Q: The target is a bacterial DUF433 domain-containing protein.

Target sequence: MPELEPTPQSIWQYLVSRPHPWRKQLYVKGRRLLASTVWQDMQLNTLSPEEAAENFSLPIAAVNEIIRYCEANHELIKMEAEEERYRLEQQGVRVESQAAS

Starting minibinder: SARELDFRFFLLRRLIREGKYEEAIERLEELKKKYPKLAKKFDTLIAIVKMAKEELKKDPKKRLFVKAPSGELKEKRKEWNKIQEDIIEALDNQ

The predicted pose of the binder on its target:
């Protein structure tokens, strides 16, 4: 992949990829925490970046990077959430009672 | 797998934010059965939800996942976030 590395890994100071069969979205470096987990919680609970930083024990700069990443990659995050929902439904896990119901 | 838990925890946090504590506990019990090696961690999460439910009975503004939680609930939110991450990491390292 080095010769076809169109986006430098270093543009994300706080985010990193982790190996996965089909999930491509980024995680917080050194943590088992998806960037989208933070972002979606902020949207659901109307959190400021400072409140999110406190709730997830993150530097404010990391939260700001999470916001930029998730906004730029909204479609990827949406597609992967739908794939996760589909896989859970195939396992018989009830998804219908999340917040929207 | 560990990776599916990210989405399941997203659903749990939303349920708790909306005050659907009984449903959140039910889903935590399901996860506890699925991952018995982590039962103690899931029991701790269940206890946090039960405590938050009792606090809500005292004051409808005292919620675990709100913008400005009270001091004890603020610490329990931090404890939740750590346990959630520990659970995912434990399964990711299998």
């Amino acid at each position: 992949m080095p010769e076809l590395e169109p986006t430098p890994q270093s543009i994300w100071q706080y985010l990193v990829s982790r190996p996965h069969p089909w999930r491509k979205q980024l995680y917080v470096k050194g943590r088992r925490l998806l960037a989208s987990t933070v972002w979606q919680d902020m949207q659901l609970n109307t959190l400021s970046p400072e409140e999110a930083a406190e709730n997830f024990s993150l530097p404010i700069a990391a939260v700001n990077e999470i916001i930029r990443y998730c906004e730029a990659n909204h479609e990827l995050i949406k597609m992967e959430a739908e794939e996760e929902r589909y896989r859970l439904e195939q396992q018989g896990v009830r998804v219908e009672s999340q917040a929207a119901s | 797998s560990a990776r599916e838990l990210d989405f399941r925890f997203f659903l749990l946090r939303r349920l708790i934010r909306e005050g659907k504590y009984e449903e959140a506990i039910e889903r935590l019990e399901e996860l506890k059965k699925k991952y018995p090696k982590l039962a103690k961690k899931f029991d701790t999460l269940i206890a946090i939800v039960k405590m938050a439910k009792e606090e809500l009975k005292k004051d409808p503004k005292k919620r675990l996942f709100v913008k400005a939680p009270s001091g004890e609930l603020k610490e329990k939110r931090k404890e939740w976030n750590k346990i959630q991450e520990d659970i995912i990491e434990a399964l990711d390292n299998q």

A: The structures and binding effects here, however plausible, are predictions rather than measurements.

Q: In the first round, does binding get worse or better with binder changes Asp6 to Arg and Arg13 to Lys?

A: Worse, by prediction. In helix 1, Asp6 forms a salt bridge with target Arg23, and Arg13 with target Asp41. Reversing the charge at position 6 may cause repulsion, but the variant cannot be placed reliably, and neither change is isolated.

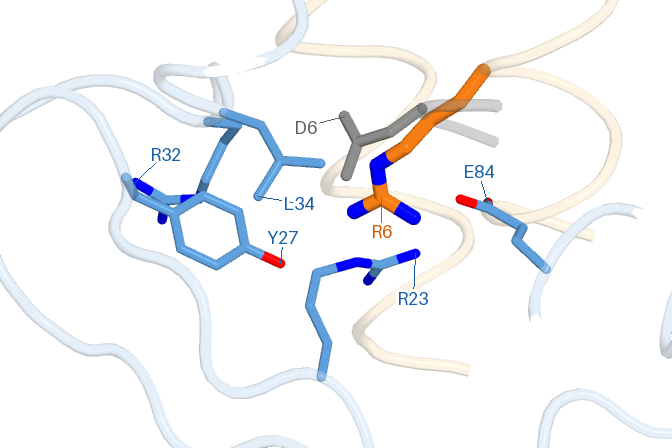
Asp6 to Arg near target Arg23, Arg32 and Leu34, with the old side chain gray, the new orange and target residues blue. Dashes in these pictures mark polar contacts in a single prediction; only those that persist from model to model count as bonds in the text.

Q: Does Ile88 to Leu bring stronger binding than the baseline?

A: Yes, far stronger binding is predicted, and this becomes the baseline. Both side chains rest against target Arg32 from helix 4. Leucine branches farther from the backbone and may suit the helix better. Binder residues 4 to 6 also gain contacts with target Glu84.

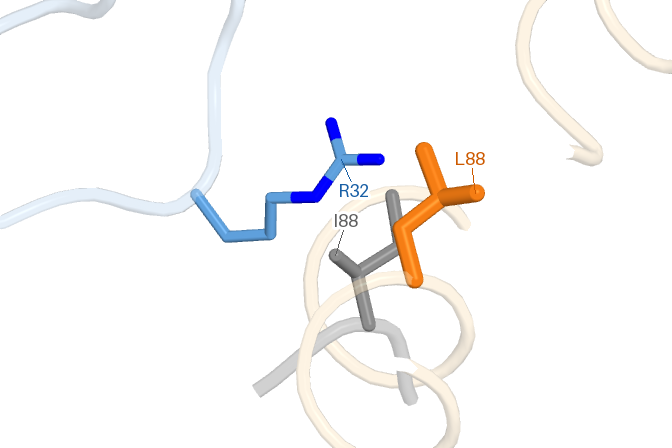
Ile88 to Leu beside target Arg32.

Q: Do Asp6 to Ser and Arg14 to Val weaken or strengthen the association?

A: They weaken it greatly in the prediction, leaving no dependable pose. Asp6 pairs with target Arg23 and Arg32 in this baseline, whereas Arg14 only grazes target Leu44. Serine lacks the charge for those bridges and valine suits helices poorly, so either could contribute.

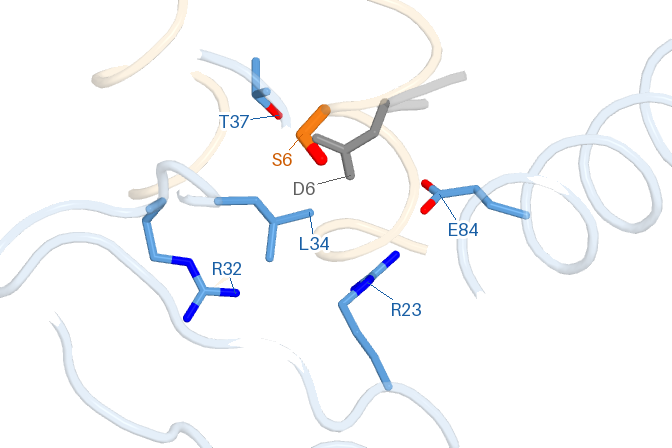
Asp6 to Ser near target Arg23, Arg32 and Leu34.

Q: Rank Glu85 to Tyr against the baseline: which binds more strongly?

A: The baseline, by a wide computed margin. Glu85 in helix 4 lies against target Arg31 and Arg32, forming a salt bridge with the former. A bulky, neutral ring cannot replace that pairing, which may be why no convincing complex emerges.

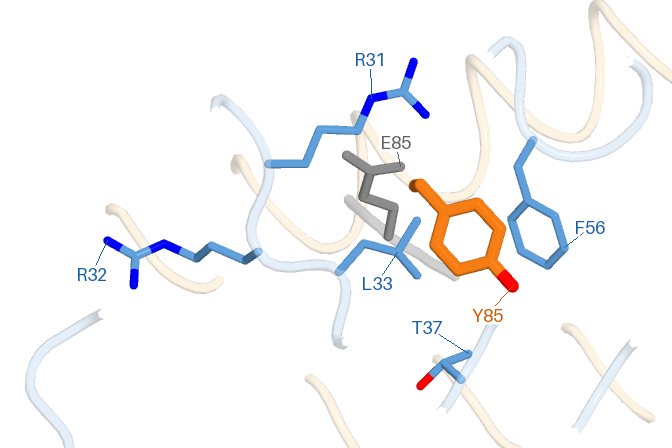
Glu85 to Tyr near target Arg31, Arg32 and Phe56.

Q: Is binding worse or better with Phe7 to Gln and Arg14 to Tyr?

A: Much worse, the prediction says, and the placement is uncertain. Phe7 in helix 1 nestles against target Glu84, Arg85 and Leu88, where polar glutamine probably packs less well. Tyr14, replacing a light touch on target Leu44, may share the blame.

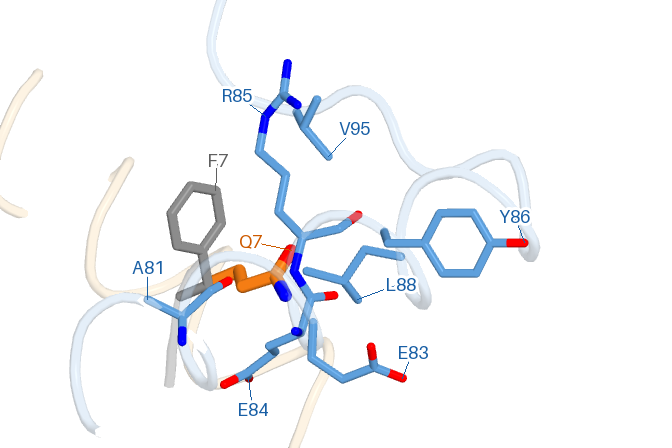
Phe7 to Gln, overlaid on the earlier pose, near target Glu84, Arg85 and Leu88.

Q: Do Glu4 to His and Val66 to Gly give stronger binding?

A: Yes, predicted binding improves, and both loop changes join the baseline. Glu4 touches target Glu84, while His4 also reaches target Arg87 and Leu88. Val66 skims target Asn45 and Leu47, while Gly66 makes a backbone hydrogen bond to that asparagine. Broader packing or a more flexible loop could explain the gain.

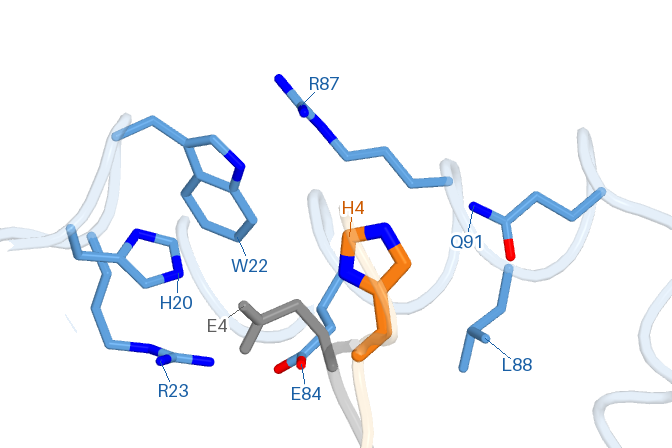
Glu4 to His near target Glu84, Arg87 and Leu88.

Q: Does Asp92 to Gln weaken or strengthen the association?

A: It weakens the modelled association sharply. Asp92 in helix 4 forms a salt bridge with target Arg32, while neutral Gln92 finds no lasting partner. Negative charge seems important here.

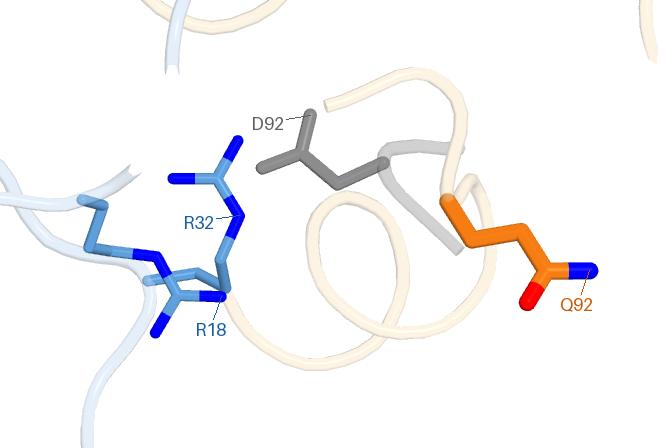
Asp92 to Gln near target Arg18 and Arg32.

Q: Which binds more strongly, the baseline or Gly66 to Val with Glu85 to Asp?

A: The baseline is predicted to be far stronger. Val66 loses the backbone bond to target Asn45. The shorter Asp85 keeps the bridge to target Arg31 but loses packing and a hydrogen bond with target Arg32. This round cannot separate those losses.

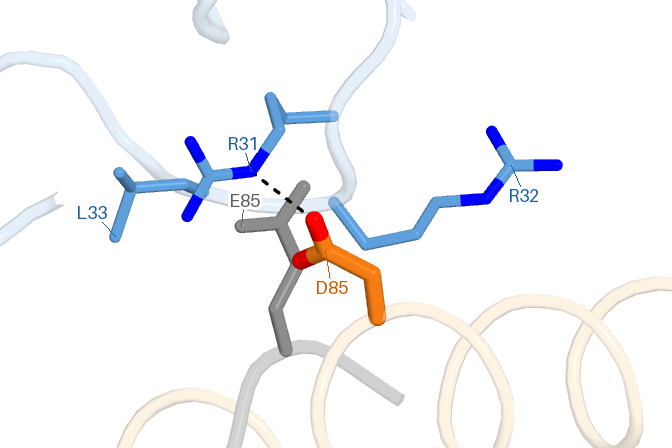
Glu85 to Asp near target Arg31, Arg32 and Leu33.

Q: Does binding get worse or better with Asp6 to Asn?

A: Far worse, as computed. Asn6 still touches target Leu34, but the salt bridges to target Arg23 and Arg32 vanish. Since asparagine is nearly the same size, this points to charge as what matters.

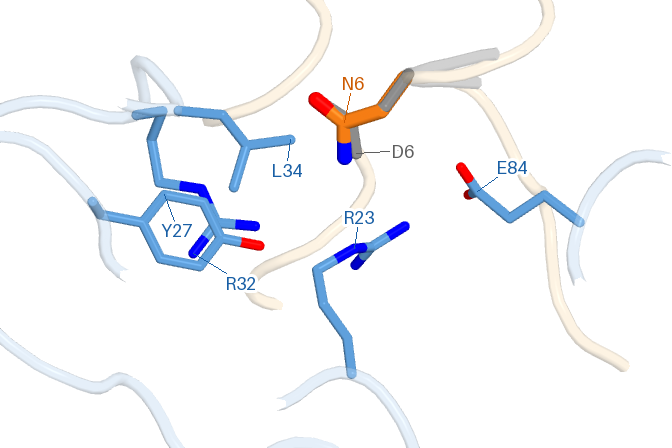
Asp6 to Asn near target Arg23, Arg32 and Leu34.

Q: Does Glu18 to His bring stronger binding?

A: No, predicted binding falls steeply. Glu18 in helix 1 has no stable target contact, and His18 merely brushes target Ser101. The contacts don't explain this result.

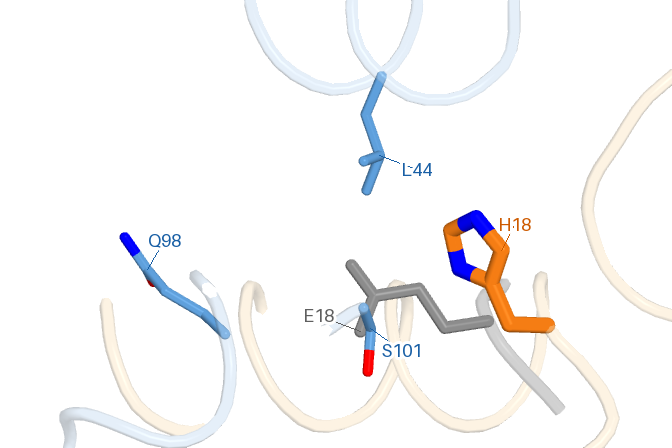
Glu18 to His near target Leu44, Gln98 and Ser101.

Q: Does His4 to Asp weaken or strengthen the association?

A: It is expected to weaken it. Asp4 keeps target Glu84 and Leu88 and adds a hydrogen bond to target Gln91, but loses target Arg87. Binder Ala2 also loses its bond to that glutamine. Aspartate may be too short to cover this patch.

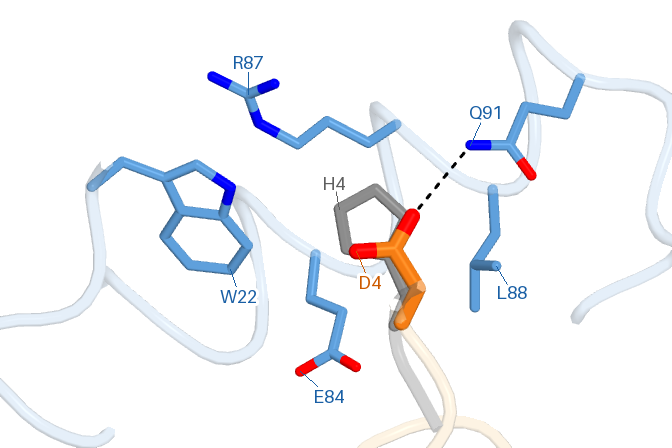
His4 to Asp near target Glu84, Arg87, Leu88 and Gln91.

Q: How does Phe7 to Asp rank against the baseline?

A: The baseline binds far more strongly in the prediction. Phe7 lies against target Glu84, Arg85, Leu88 and Val95. With Asp7 the binder shifts, and the acid touches target Trp22 and pairs with target Arg23, close to the like charge of target Glu84. Binder His4 loses its packing too. The new bridge apparently cannot make up for the missing ring.

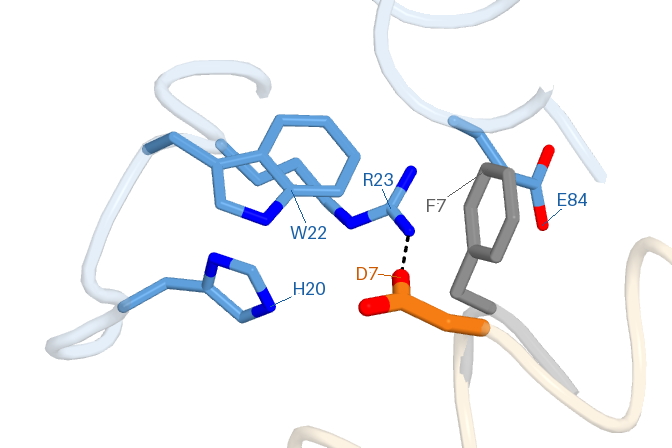
Phe7 to Asp, with the old binder overlaid on the new pose, near target Trp22, Arg23 and Glu84.

Q: Does binding get worse or better with Arg14 to Thr?

A: Most likely neither: the two are predicted to bind about equally, so Arg14 stays. It leans on target Leu44 from helix 1, whereas threonine makes no consistent contact, suggesting that this packing adds little.

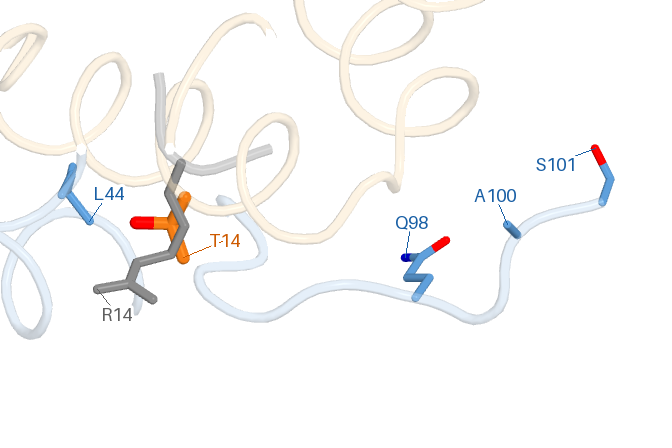
Arg14 to Thr near target Leu44, Gln98 and Ala100.

Q: Do Arg14 to Tyr and Leu88 to Glu bring stronger binding?

A: No, computed binding is much weaker. Tyr14 keeps the contact with target Leu44, but Glu88 only grazes target Arg32 and Thr37, and the binder moves on the target. Losing leucine's packing against that arginine is a plausible cause, though neither change is tested alone.

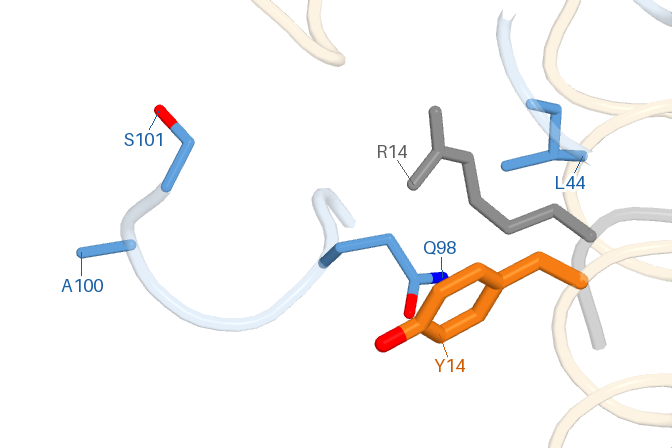
Arg14 to Tyr near target Leu44, Gln98 and Ala100.

Q: Does Arg13 to Lys on its own weaken or strengthen the association?

A: It strengthens the predicted association and enters the baseline. Lysine keeps the salt bridge to target Asp41, and now rests against target Leu44 instead of that aspartate. Its slimmer, flexible chain may fit better there. This suggests that Asp6 to Arg accounts for the loss in the first round.

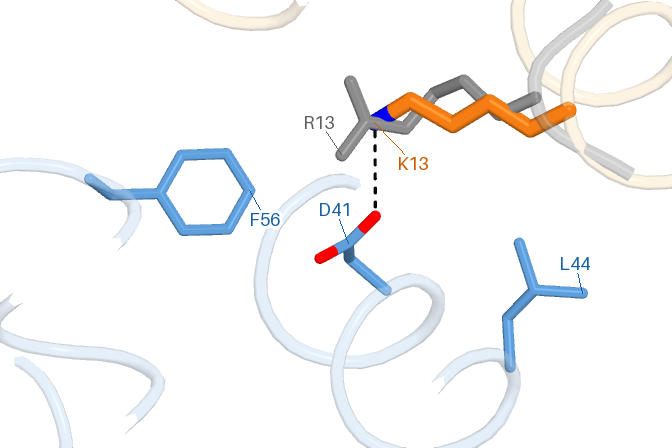
Arg13 to Lys near target Asp41, Leu44 and Phe56.

Q: Rank His4 to Glu against the baseline: which binds more strongly?

A: Neither; they look equivalent as modelled, and His4 stays. Both cover target Trp22, Glu84, Arg87 and Leu88, and glutamate adds a hydrogen bond to target Gln91. Reach seems to matter more than charge here, and Gly66 may be the main source of the earlier paired gain.

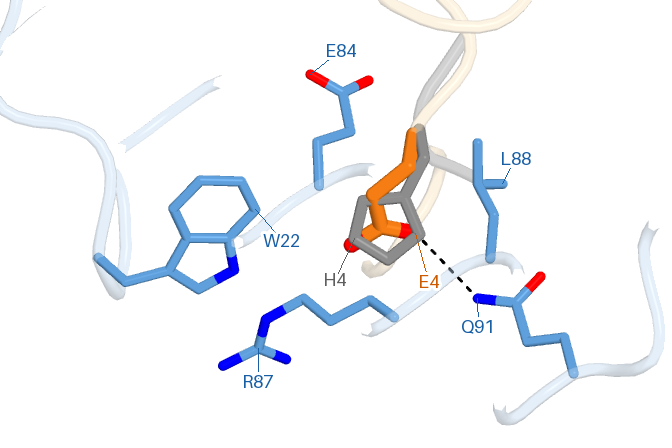
His4 to Glu near target Trp22, Glu84, Arg87, Leu88 and Gln91.

Q: Is binding worse or better with Lys20 to His?

A: About the same, by prediction, so the baseline keeps Lys20. This loop residue touches and hydrogen bonds to target Ser97, while histidine settles against target Ala99. One contact with the target's tail seems about as useful as the other.

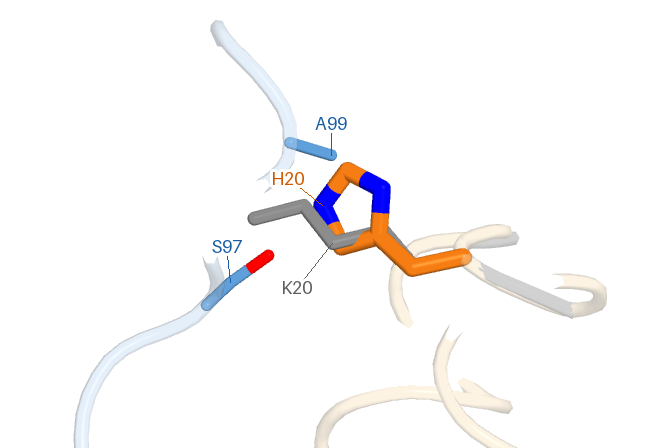
Lys20 to His near target Ser97 and Ala99.

Q: Do His4 to Glu and Phe7 to Glu give stronger binding?

A: No, expected binding drops heavily. Glu7 gives up the ring's packing and only skims target Leu88 and Gln91. The binder is displaced, Glu4 has no lasting partner, and binder Asp6 loses its bridge to target Arg23. Since His4 to Glu alone is tolerated, the charge replacing Phe7 is the likely cause.

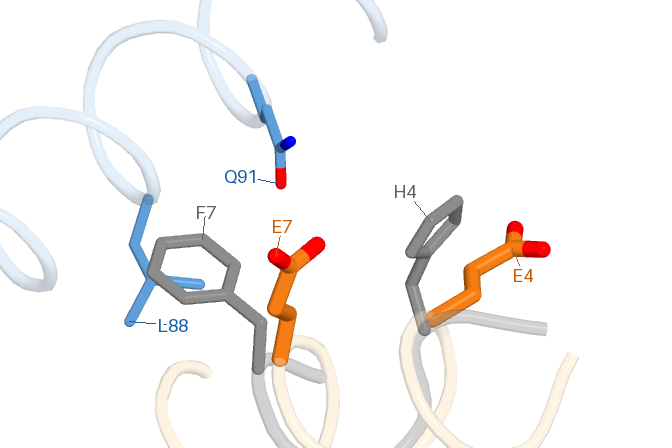
Phe7 to Glu and His4 to Glu, with the old binder overlaid on the new pose, near target Leu88 and Gln91.

Q: Does Asn81 to Tyr weaken or strengthen the association?

A: It weakens it in the prediction. Asn81 in helix 4 hydrogen bonds to target Asn55 and touches target Phe56. Tyr81 lies against both and bonds to target Asp41 and Asn45 instead. These added contacts don't explain the loss, though the larger ring may crowd the site.

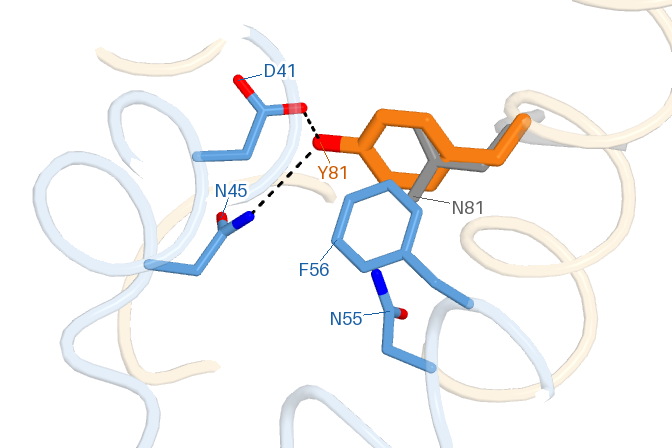
Asn81 to Tyr near target Asp41, Asn45, Asn55 and Phe56.

Q: Which design ranks best overall?

A: The one carrying Glu4 to His, Arg13 to Lys, Val66 to Gly and Ile88 to Leu. It is predicted to bind far better than the start, with a confidently modelled interface.

Final minibinder: SARHLDFRFFLLKRLIREGKYEEAIERLEELKKKYPKLAKKFDTLIAIVKMAKEELKKDPKKRLFGKAPSGELKEKRKEWNKIQEDILEALDNQ

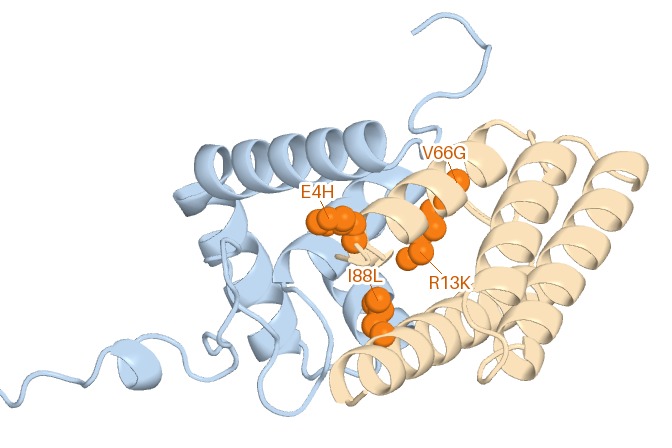
The final complex, with the target pale blue, the binder pale orange and side chains that differ from the start as orange spheres.

Q: What does this target want from a binder?

A: The predictions favor acids facing the target's cluster of arginines: binder Asp6 at target Arg23 and Arg32, binder Glu85 at target Arg31, and binder Asp92 at target Arg18 and Arg32. They also favor nonpolar packing, with binder Phe7 on the target helix around Arg85 and Leu88, and binder Leu88 along target Arg32.

Elsewhere on the binder, they prefer lysine at 13 to pair with target Asp41, a compact asparagine at 81, and probably glycine at 66, whose backbone meets target Asn45. Position 4 accepts histidine or glutamate, while threonine at 14 and histidine at 20 make little difference.

They argue against neutralizing the three acids, putting a polar or charged residue at 7, shortening position 4 to aspartate, or placing tyrosine at 81. Binder Glu18 is also worth keeping, although its contacts don't show why.